# Side-chain swaps in a minibinder against an SH3b domain-containing protein

The target was an SH3b domain-containing protein from Bacillales, and the sequence used may represent a single domain of it.

Target sequence: MFKKVALSIASVAVAGTVLFAGQSVTEAKFYPVQKTGSGLDLRTTPTINGLRTESNIPDGTQLWLYCYVNGESYMGTKVWDYVDDNGYSGEVDYGYAPDYFIKTGSSKPVVGYCSF

Starting minibinder, 93 residues: QLSEEEIVARGRRNIAIMREIAAQGLPGEPDDTVYEVRFASGEEIEITPAELKQETIDILLALPRLPNVPKAEKRQLMTELFALKQEVFPHDQ

Here is the predicted structure of the unmutated complex.
């Protein structure tokens, strides 16, 4: 037995008020790469040996954090952040990085769970 | 296989649907719910919460790989999709 719920959608074309309000506030989600020495790789999975989507991102590079997952333990934490590389090498690449390498100021996640 | 244009369009569609679900105060609807969605174009679809969630996840996994979608558009879509999915489906692990 299904409960029917009616939704009326006025427009799909515009990411209006929500985008404006949310995007301005979310600039605080840029965080720099730290502690790699030789550069950070982004991975397709939250694992040390996952395929790379980007490589050698220098310490200090600002990444945009979207969400976190728990993955392979690295340096005492299982937290991995899903990020975009802010176009470091031209095209924007997305991937997972160990939270250890992201200077968030907290050992706990600073973004929500990815829920993939 | 959906084209890049279709994936982007589905992302924007699911953003609109999830915004309306949130606006009506419906987050956490039971699994036995069917959304009857009517768009301004006159198109109508039926979609369950589980189908909406799964399609949104599929779009989030696909968007990063789309080479011809502008980076600002990808970031905007990814940001909105993650935020609305978490708002509408807050019981995720």
């Amino acid at each position: 037995m299904f409960k029917k719920v009616a939704l009326s959608i006025a427009s799909v074309a515009v990411a209006g008020t929500v985008l404006f309000a949310g995007q301005s506030v979310t600039e605080a989600k840029f965080y720099p790469v730290q502690k790699t020495g030789s550069g950070l790789d982004l991975r397709t999975t939250p694992t040390i040996n996952g395929l790379r989507t980007e490589s050698n991102i220098p310490d200090g590079t600002q990444l945009w954090l979207y969400c976190y997952v728990n993955g392979e333990s690295y340096m005492g934490t299982k937290v991995w952040d899903y990020v975009d590389d802010n176009g470091y090498s031209g095209e924007v690449d997305y991937g997972y990085a160990p939270d250890y390498f992201i200077k968030t100021g907290s050992s706990k996640p600073v973004v929500g769970y990815c829920s993939f | 296989q959906l084209s890049e244009e279709e994936i982007v369009a589905r992302g924007r569609r699911n953003i609109a649907i999830m915004r309306e679900i949130a606006a009506q105060g419906l987050p956490g609807e039971p699994d036995d719910t069917v959304y009857e969605v009517r768009f301004a174009s006159g198109e109508e679809i039926e979609i369950t919460p589980a189908e909406l969630k799964q399609e949104t996840i599929d779009i989030l996994l696909a968007l990063p790989r789309l080479p011809n979608v502008p980076k600002a558009e990808k970031r905007q879509l990814m940001t909105e999709l993650f935020a609305l999915k978490q708002e509408v489906f807050p019981h995720d692990q």

The modelled site had two parts. The target's N-terminal strand, Lys3 to Ile9, paired with binder strand 1. A largely aromatic target surface, including Trp64, Tyr66, Tyr94 and Phe116 along with Asp84 and Asn86, met binder helices 2 and 3.

All structures and binding effects described here were computed, not measured. Each mutant was made from the running best, initially the starting design, and compared with it.

## 1. M78V and F82Y

In binder helix 3, Met78 lay against target Tyr66 and Tyr94, and Phe82 against target Tyr66, Cys67, Cys114 and Phe116. With these swaps, predicted binding moved downward, and neither was kept. The mutant could not be placed reliably on the target. Valine may have been too short, or the tyrosine hydroxyl unsuited to a nonpolar pocket.

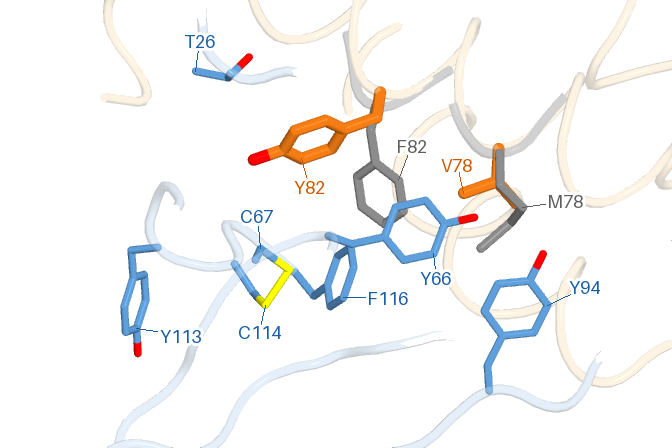
Binder swaps M78V and F82Y (old side chains gray, new ones orange) beside target Tyr66, Cys67, Tyr94 and Phe116 (blue). In every panel, a dashed line is a polar contact in that particular model; only those that persist from model to model count as bonds in the text.

## 2. F39I and R75K

Binder Phe39, in strand 1, touched target Ile9 and Val12. Binder Arg75, in helix 3, rested on target Trp64, formed a salt bridge with Asp84 and hydrogen-bonded to Asn86. The mutant behaved as a compromised binder in the predictions and was dropped. Its pose was uncertain. Lysine keeps the charge but lacks arginine's flat guanidinium group, which may have mattered, although either swap could have been responsible.

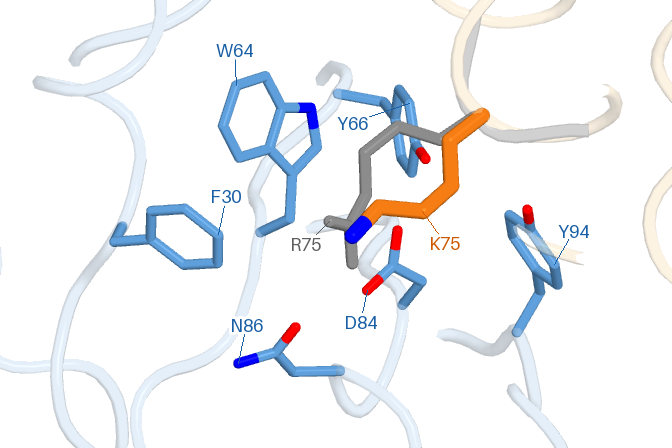
R75K, laid onto the earlier design's pose, near target Trp64, Asp84 and Asn86.

## 3. V34I and K85M

Binder Val34, in strand 1, touched target Phe2 and made backbone hydrogen bonds with Lys3 and Val5. Binder Lys85, in helix 3, hydrogen-bonded to the backbone of target Cys114. The mutant was predicted to associate about as readily as the running best, which stayed in place.

Ile34 kept the pairing and added contact with target Lys4, while Met85 exchanged the hydrogen bond for packing against target Ser115. Gains may have offset losses, which included the salt bridge from binder Glu46 to target Lys4.

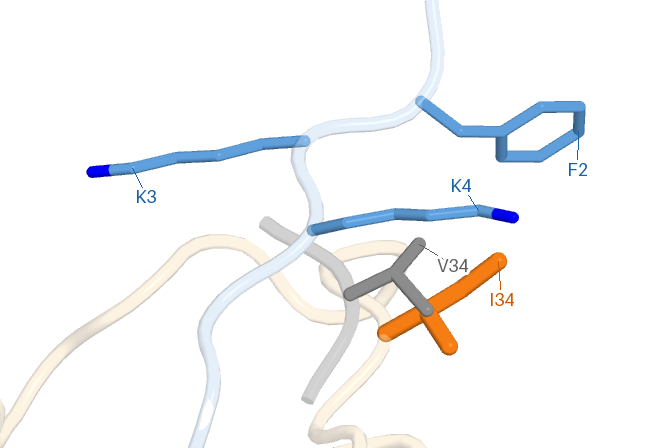
V34I beside target Phe2, Lys3 and Lys4.

## 4. R38I and F39I

In binder strand 1, Arg38 paired through its backbone with target Leu7 and Ile9, and Phe39 touched target Ile9 and Val12. Predicted binding showed no clear shift, and the swaps were not retained.

Ile38 preserved the pairing, which uses only main-chain atoms, and Ile39 still reached target Ile9. Tolerance of F39I here suggested that R75K had been the costlier swap in mutant 2.

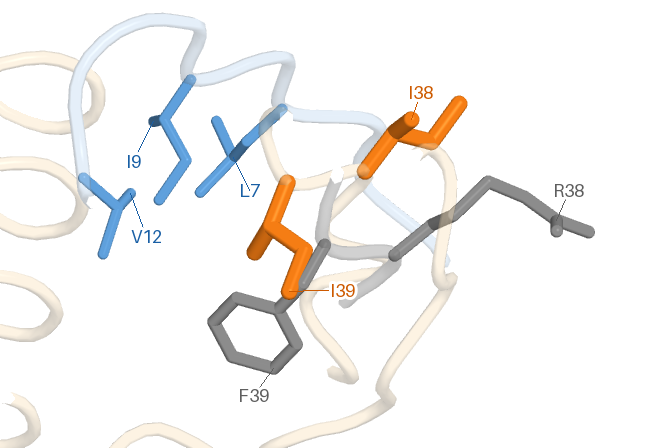
R38I and F39I beside target Leu7, Ile9 and Val12.

## 5. T33D and R75I

Binder Thr33, in strand 1, touched target Val5, while binder Arg75 engaged target Trp64, Asp84 and Asn86. The mutant was modelled as a severely compromised binder and was discarded. No dependable pose emerged. Isoleucine cannot form a salt bridge, and aspartate would put a charge beside a nonpolar side chain, so both swaps may have contributed.

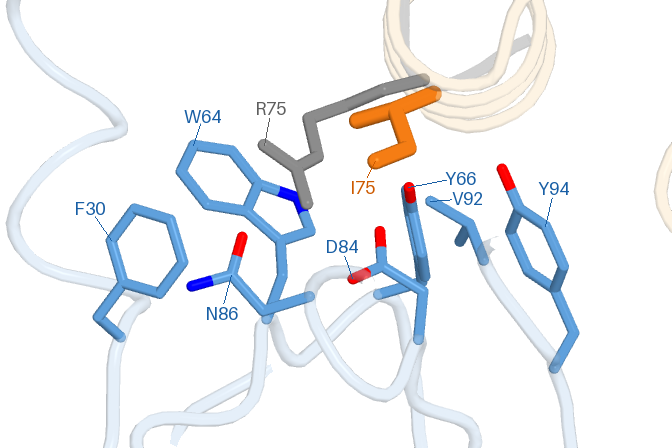
R75I, superimposed on the earlier design's pose, near target Trp64, Asp84 and Asn86.

## 6. R19S and R75L

Binder Arg19, in helix 1, contacted target Val18, and binder Arg75 bridged to target Asp84. The mutant was expected to associate less readily than the running best and was set aside. Its placement was unresolved. Leucine suits a helix but offers none of arginine's polar interactions, a plausible cost that could not be separated from that of R19S.

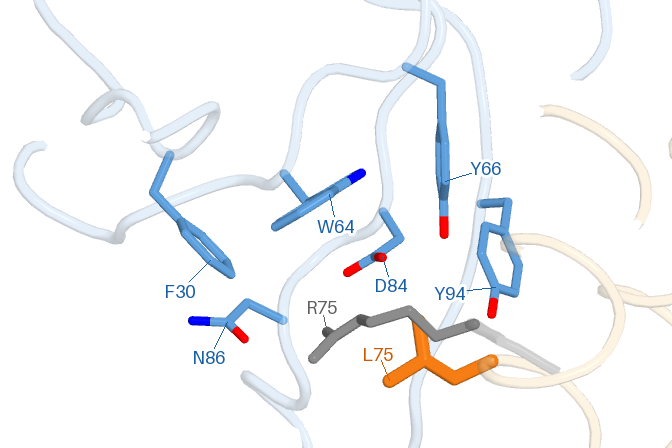
R75L near target Trp64, Tyr66, Asp84 and Asn86.

## 7. D32F and T33R

Binder Asp32, in the loop before strand 1, made a backbone hydrogen bond with target Lys3, and binder Thr33 touched target Val5. Computed binding stayed about level, leaving the running best unchanged. Both contacts survived, and Phe32 also met target Phe2. Extra packing so near the target's chain end was perhaps too exposed to add much.

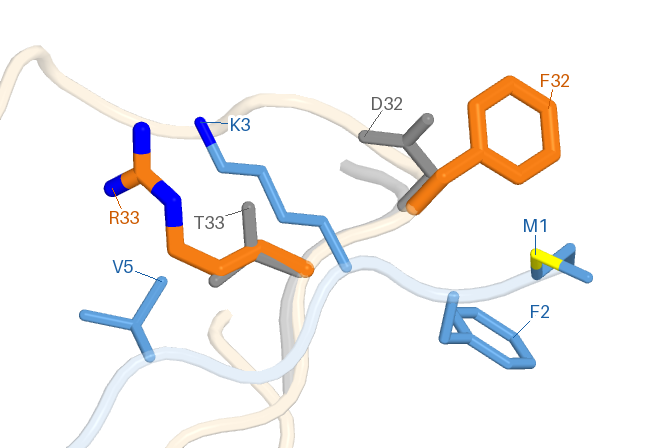
D32F and T33R beside target Met1, Phe2, Lys3 and Val5.

## 8. R38K and K71P

Binder Arg38 paired with the backbone of target Leu7 and Ile9, and binder Lys71, early in helix 3, touched target Val92. The mutant behaved as a greatly improved binder in the predictions and became the running best, carrying both swaps forward.

Lys38 and Pro71 kept their predecessors' contacts. Elsewhere, binder Arg75 gained packing against target Tyr66 and binder Gln86 against target Gly112, while binder Asp92 stopped packing against target Ser115. Proline may have steadied the start of the helix, but neither swap was tested alone, and the contacts did not fully explain so large a gain.

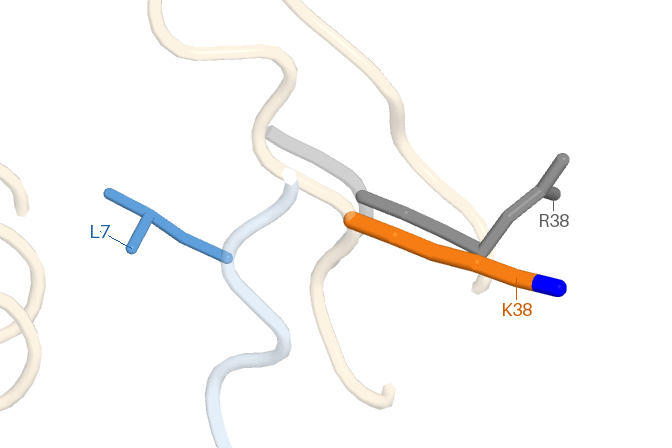
R38K beside target Leu7.

## 9. F39R and A40W

In the new running best, binder Phe39 touched target Ile9, and the adjacent binder loop residue, Ala40, hydrogen-bonded to its backbone. The mutant was predicted to associate about as readily as the running best and was not adopted.

Arg39 still lay against target Ile9, probably through its aliphatic stem. Trp40 lost the backbone bond but contacted target Ala10, apparently an even trade.

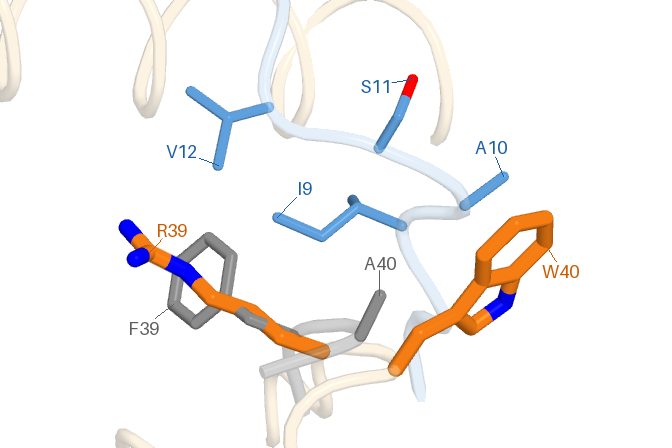
F39R and A40W beside target Ile9, Ala10, Ser11 and Val12.

## 10. Y35V and A40L

Binder Tyr35, in strand 1, covered target Val5 and Leu7, and binder Ala40 bonded to the backbone of target Ile9. Predicted binding moved in neither direction, and the running best stood.

Val35 reached only target Leu7, and Leu40 replaced the backbone bond with packing against target Ala10. That packing, with a new contact between binder Ile17 and target Ile9, may have compensated for the losses.

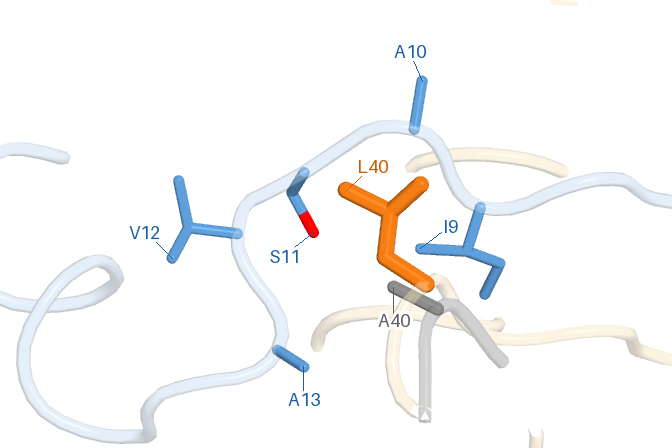
A40L beside target Ile9 through Ala13.

## 11. E46R and R75E

Binder Glu46, in strand 2, formed a salt bridge with target Lys4. Binder Arg75 now lay against target Phe30, Trp64 and Tyr66 while bonding to Asp84 and Asn86. The mutant was modelled as a far weaker binder and was rejected. It had no trustworthy pose, but both swaps would turn an attractive charge pair into a repulsive one, a likely source of the loss.

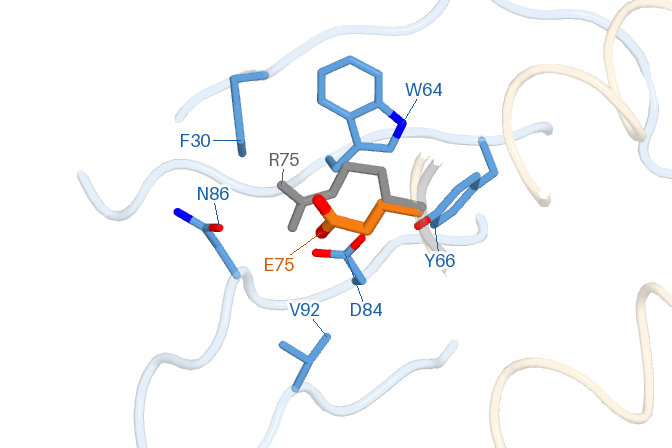
R75E, laid onto the earlier design's pose, near target Phe30, Trp64, Tyr66 and Asp84.

## 12. L60I and F82R

Binder Leu60, in helix 2, only grazed target Phe116, whereas binder Phe82 sat among target Tyr66, Cys67, Tyr82, Cys114 and Phe116. The mutant was expected to associate far less readily than the running best and was dropped. Its binding geometry was uncertain. Placing a charge in a largely nonpolar pocket seemed the likelier cause, although β-branched isoleucine could also have disturbed helix 2.

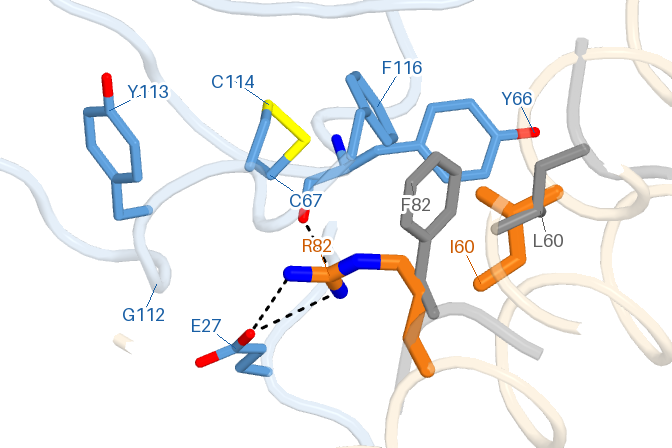
L60I and F82R near target Tyr66, Cys67, Cys114 and Phe116.

## 13. A16M and E36D

Binder Ala16, in helix 1, made marginal contact with target Ile9. Binder Glu36, in strand 1, packed and formed a salt bridge with target Lys4, and paired with the backbone of Val5 and Leu7. Computed binding was essentially unchanged, and neither swap was kept.

Met16 reached target Ile9 and Val12. The shorter Asp36 lost target Lys4 but kept the pairing. Either the salt bridge contributed little or the new packing made up for it.

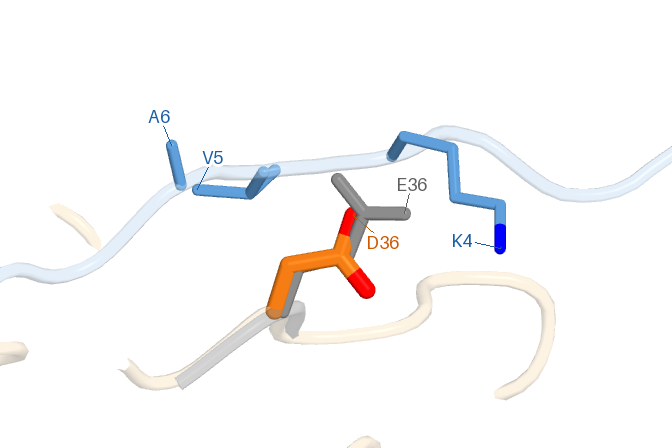
E36D beside target Lys4, Val5 and Ala6.

## 14. F39I and R75E

Binder Phe39 touched target Ile9, and binder Arg75 occupied the aromatic patch beside target Asp84. The mutant behaved as a severely compromised binder in the predictions and was discarded. It could not be positioned with confidence. Because F39I had been tolerated in mutant 4, the probable cause was the replacement of arginine by a negative charge facing target Asp84.

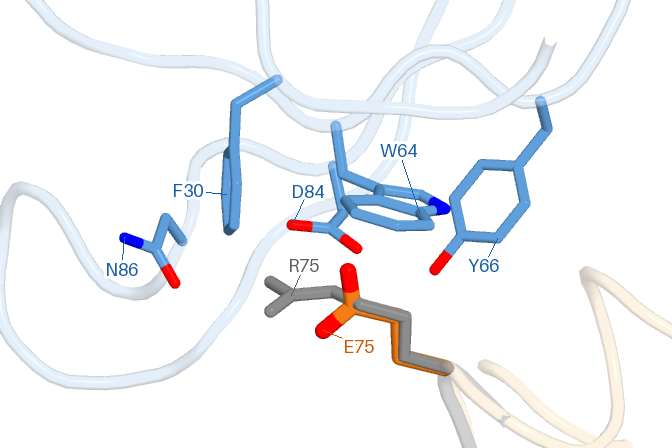
R75E, superimposed on the earlier design's pose, near target Trp64, Asp84 and Asn86.

## 15. P30D and P64M

Binder Pro30, in a loop, had no consistent target contact, and binder Pro64, in helix 2, rested on target Tyr94. The mutant was predicted to associate less readily than the running best and was not retained.

Met64 touched target Tyr82 and Phe116 as well as Tyr94, while packing was lost between binder Asp32 and target Phe2 and between binder Gln86 and target Gly112. These mixed changes did not clearly explain the decline. Removing the prolines may have loosened the binder's backbone.

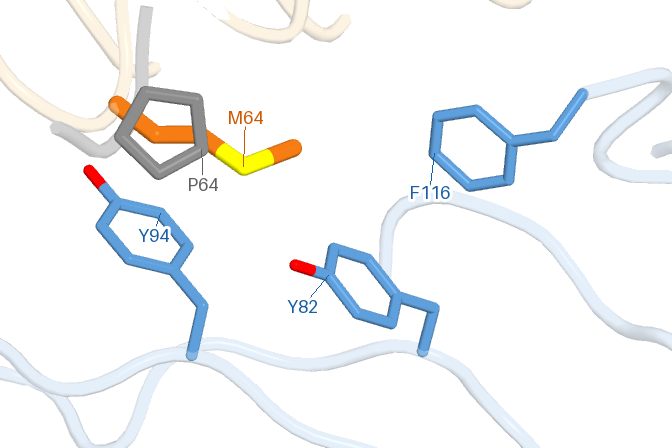
P64M beside target Tyr82, Tyr94 and Phe116.

## 16. L26M and T79W

Binder Leu26, in a loop, brushed target Val5 and Leu7, and binder Thr79, in helix 3, hydrogen-bonded to target Trp64. Predicted binding moved sharply downward, and the swaps were dropped.

Met26 packed against target Val5. Trp79 contacted target Lys29 and Trp64 without the hydrogen bond, and binder Arg75 lost contact with target Phe30. The bulky indole may have crowded the arginine's site, one helical turn away, although its effect was not isolated.

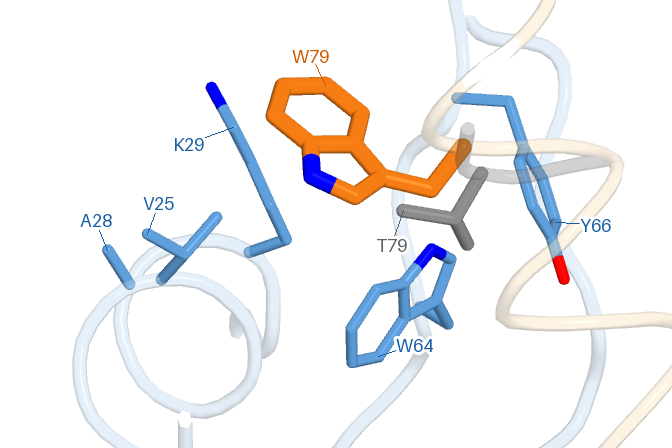
T79W beside target Lys29, Trp64 and Tyr66.

## 17. A16F and K74W

Binder Ala16 lay just within reach of target Ile9, as did binder Lys74, in helix 3, of target Tyr94. The mutant was modelled as a much poorer binder and was rejected. No reliable pose was available to show why. Either ring might have lacked room, although the tolerance of methionine at binder position 16 argued against a strict need for a small residue there.

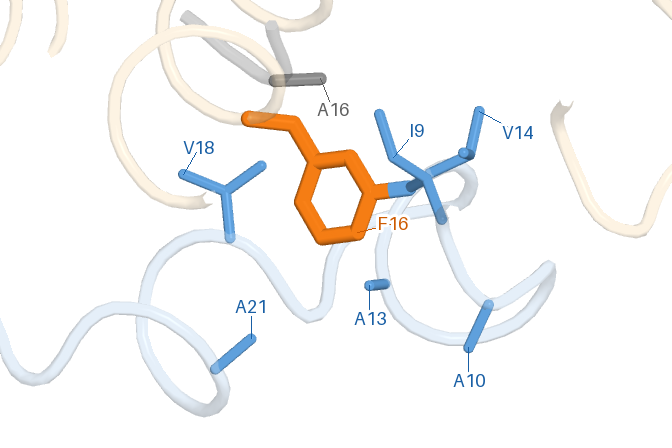
A16F near target Ile9, Ala13, Val14 and Val18.

## 18. A22K and Q86R

Binder Ala22 had no persistent target contact from its place in helix 1. Binder Gln86, in helix 3, touched target Gly112 and hydrogen-bonded to the backbone of Tyr113. The mutant was predicted to associate more readily than the running best and replaced it, with both swaps carried forward.

Lys22 likewise made no lasting contact, and Arg86 kept target Gly112 but lost the hydrogen bond. The contacts therefore did not account for the gain. Altered surface charge or helix stability might have contributed.

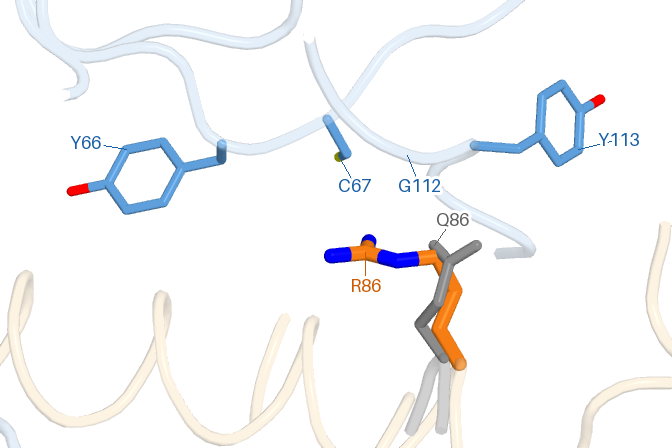
Q86R near target Tyr66, Cys67, Gly112 and Tyr113.

## 19. L60Y and E80D

Binder Leu60 lightly touched target Phe116, and binder Glu80, in helix 3, skimmed target Gln23. Computed binding fell steeply, and neither swap was kept.

Tyr60 packed against target Phe116, and Asp80 had no stable contact. Binder Phe82 lost target Tyr82, while binder Lys85 exchanged its bonds to the backbone of target Cys114 and Ser115 for another hydrogen bond to Ser115. The larger ring may have displaced the target's C-terminal tail, or aspartate, a poor helix former, may have weakened helix 3.

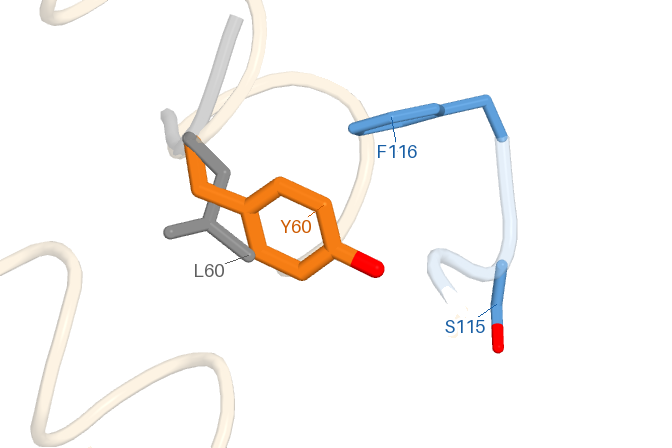
L60Y beside target Ser115 and Phe116.

## The best design and what the target favors

The best design overall was mutant 18, which carried A22K, R38K, K71P and Q86R. It was predicted to bind far better than the starting design, with a confidently modelled interface.

Final sequence: QLSEEEIVARGRRNIAIMREIKAQGLPGEPDDTVYEVKFASGEEIEITPAELKQETIDILLALPRLPNVPPAEKRQLMTELFALKREVFPHDQ

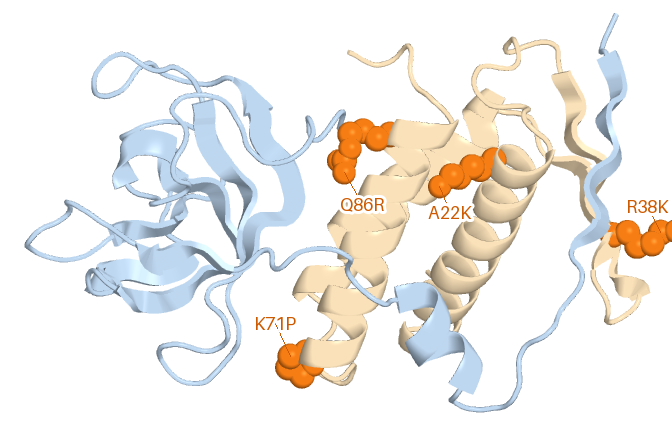
The final complex, with the target in pale blue, the binder in pale orange and the side chains that differ from the start as orange spheres.

Along the target's N-terminal strand, the predictions favor backbone pairing through binder positions 34, 36 and 38, with nonpolar cover for target Val5, Leu7 and Ile9. Side-chain identity in this stretch was fairly permissive, and mutants with larger hydrophobic residues at binder positions 32 or 40 brought no predicted gain.

The aromatic surface appeared more selective, although that reading rests on paired swaps. The predictions favor arginine at binder position 75, where it can lie against the target's rings while bonding to Asp84 and Asn86. Every mutant that replaced it, even with lysine, fared worse. They also favor keeping nonpolar binder Met78 and Phe82 against target Tyr66 and its neighbors, and a small hydrogen-bonding residue, binder Thr79, beside target Trp64. Binder Lys38 with Pro71, and Lys22 with Arg86, are supported only as pairs.

The changes to avoid, on the same evidence, are a negative charge facing target Asp84, polar or charged groups at binder position 82, and the joint removal of binder Pro30 and Pro64. New aromatic rings at binder positions 16, 60, 74 and 79 all occurred in mutants with large predicted losses, even where the ring visibly added packing.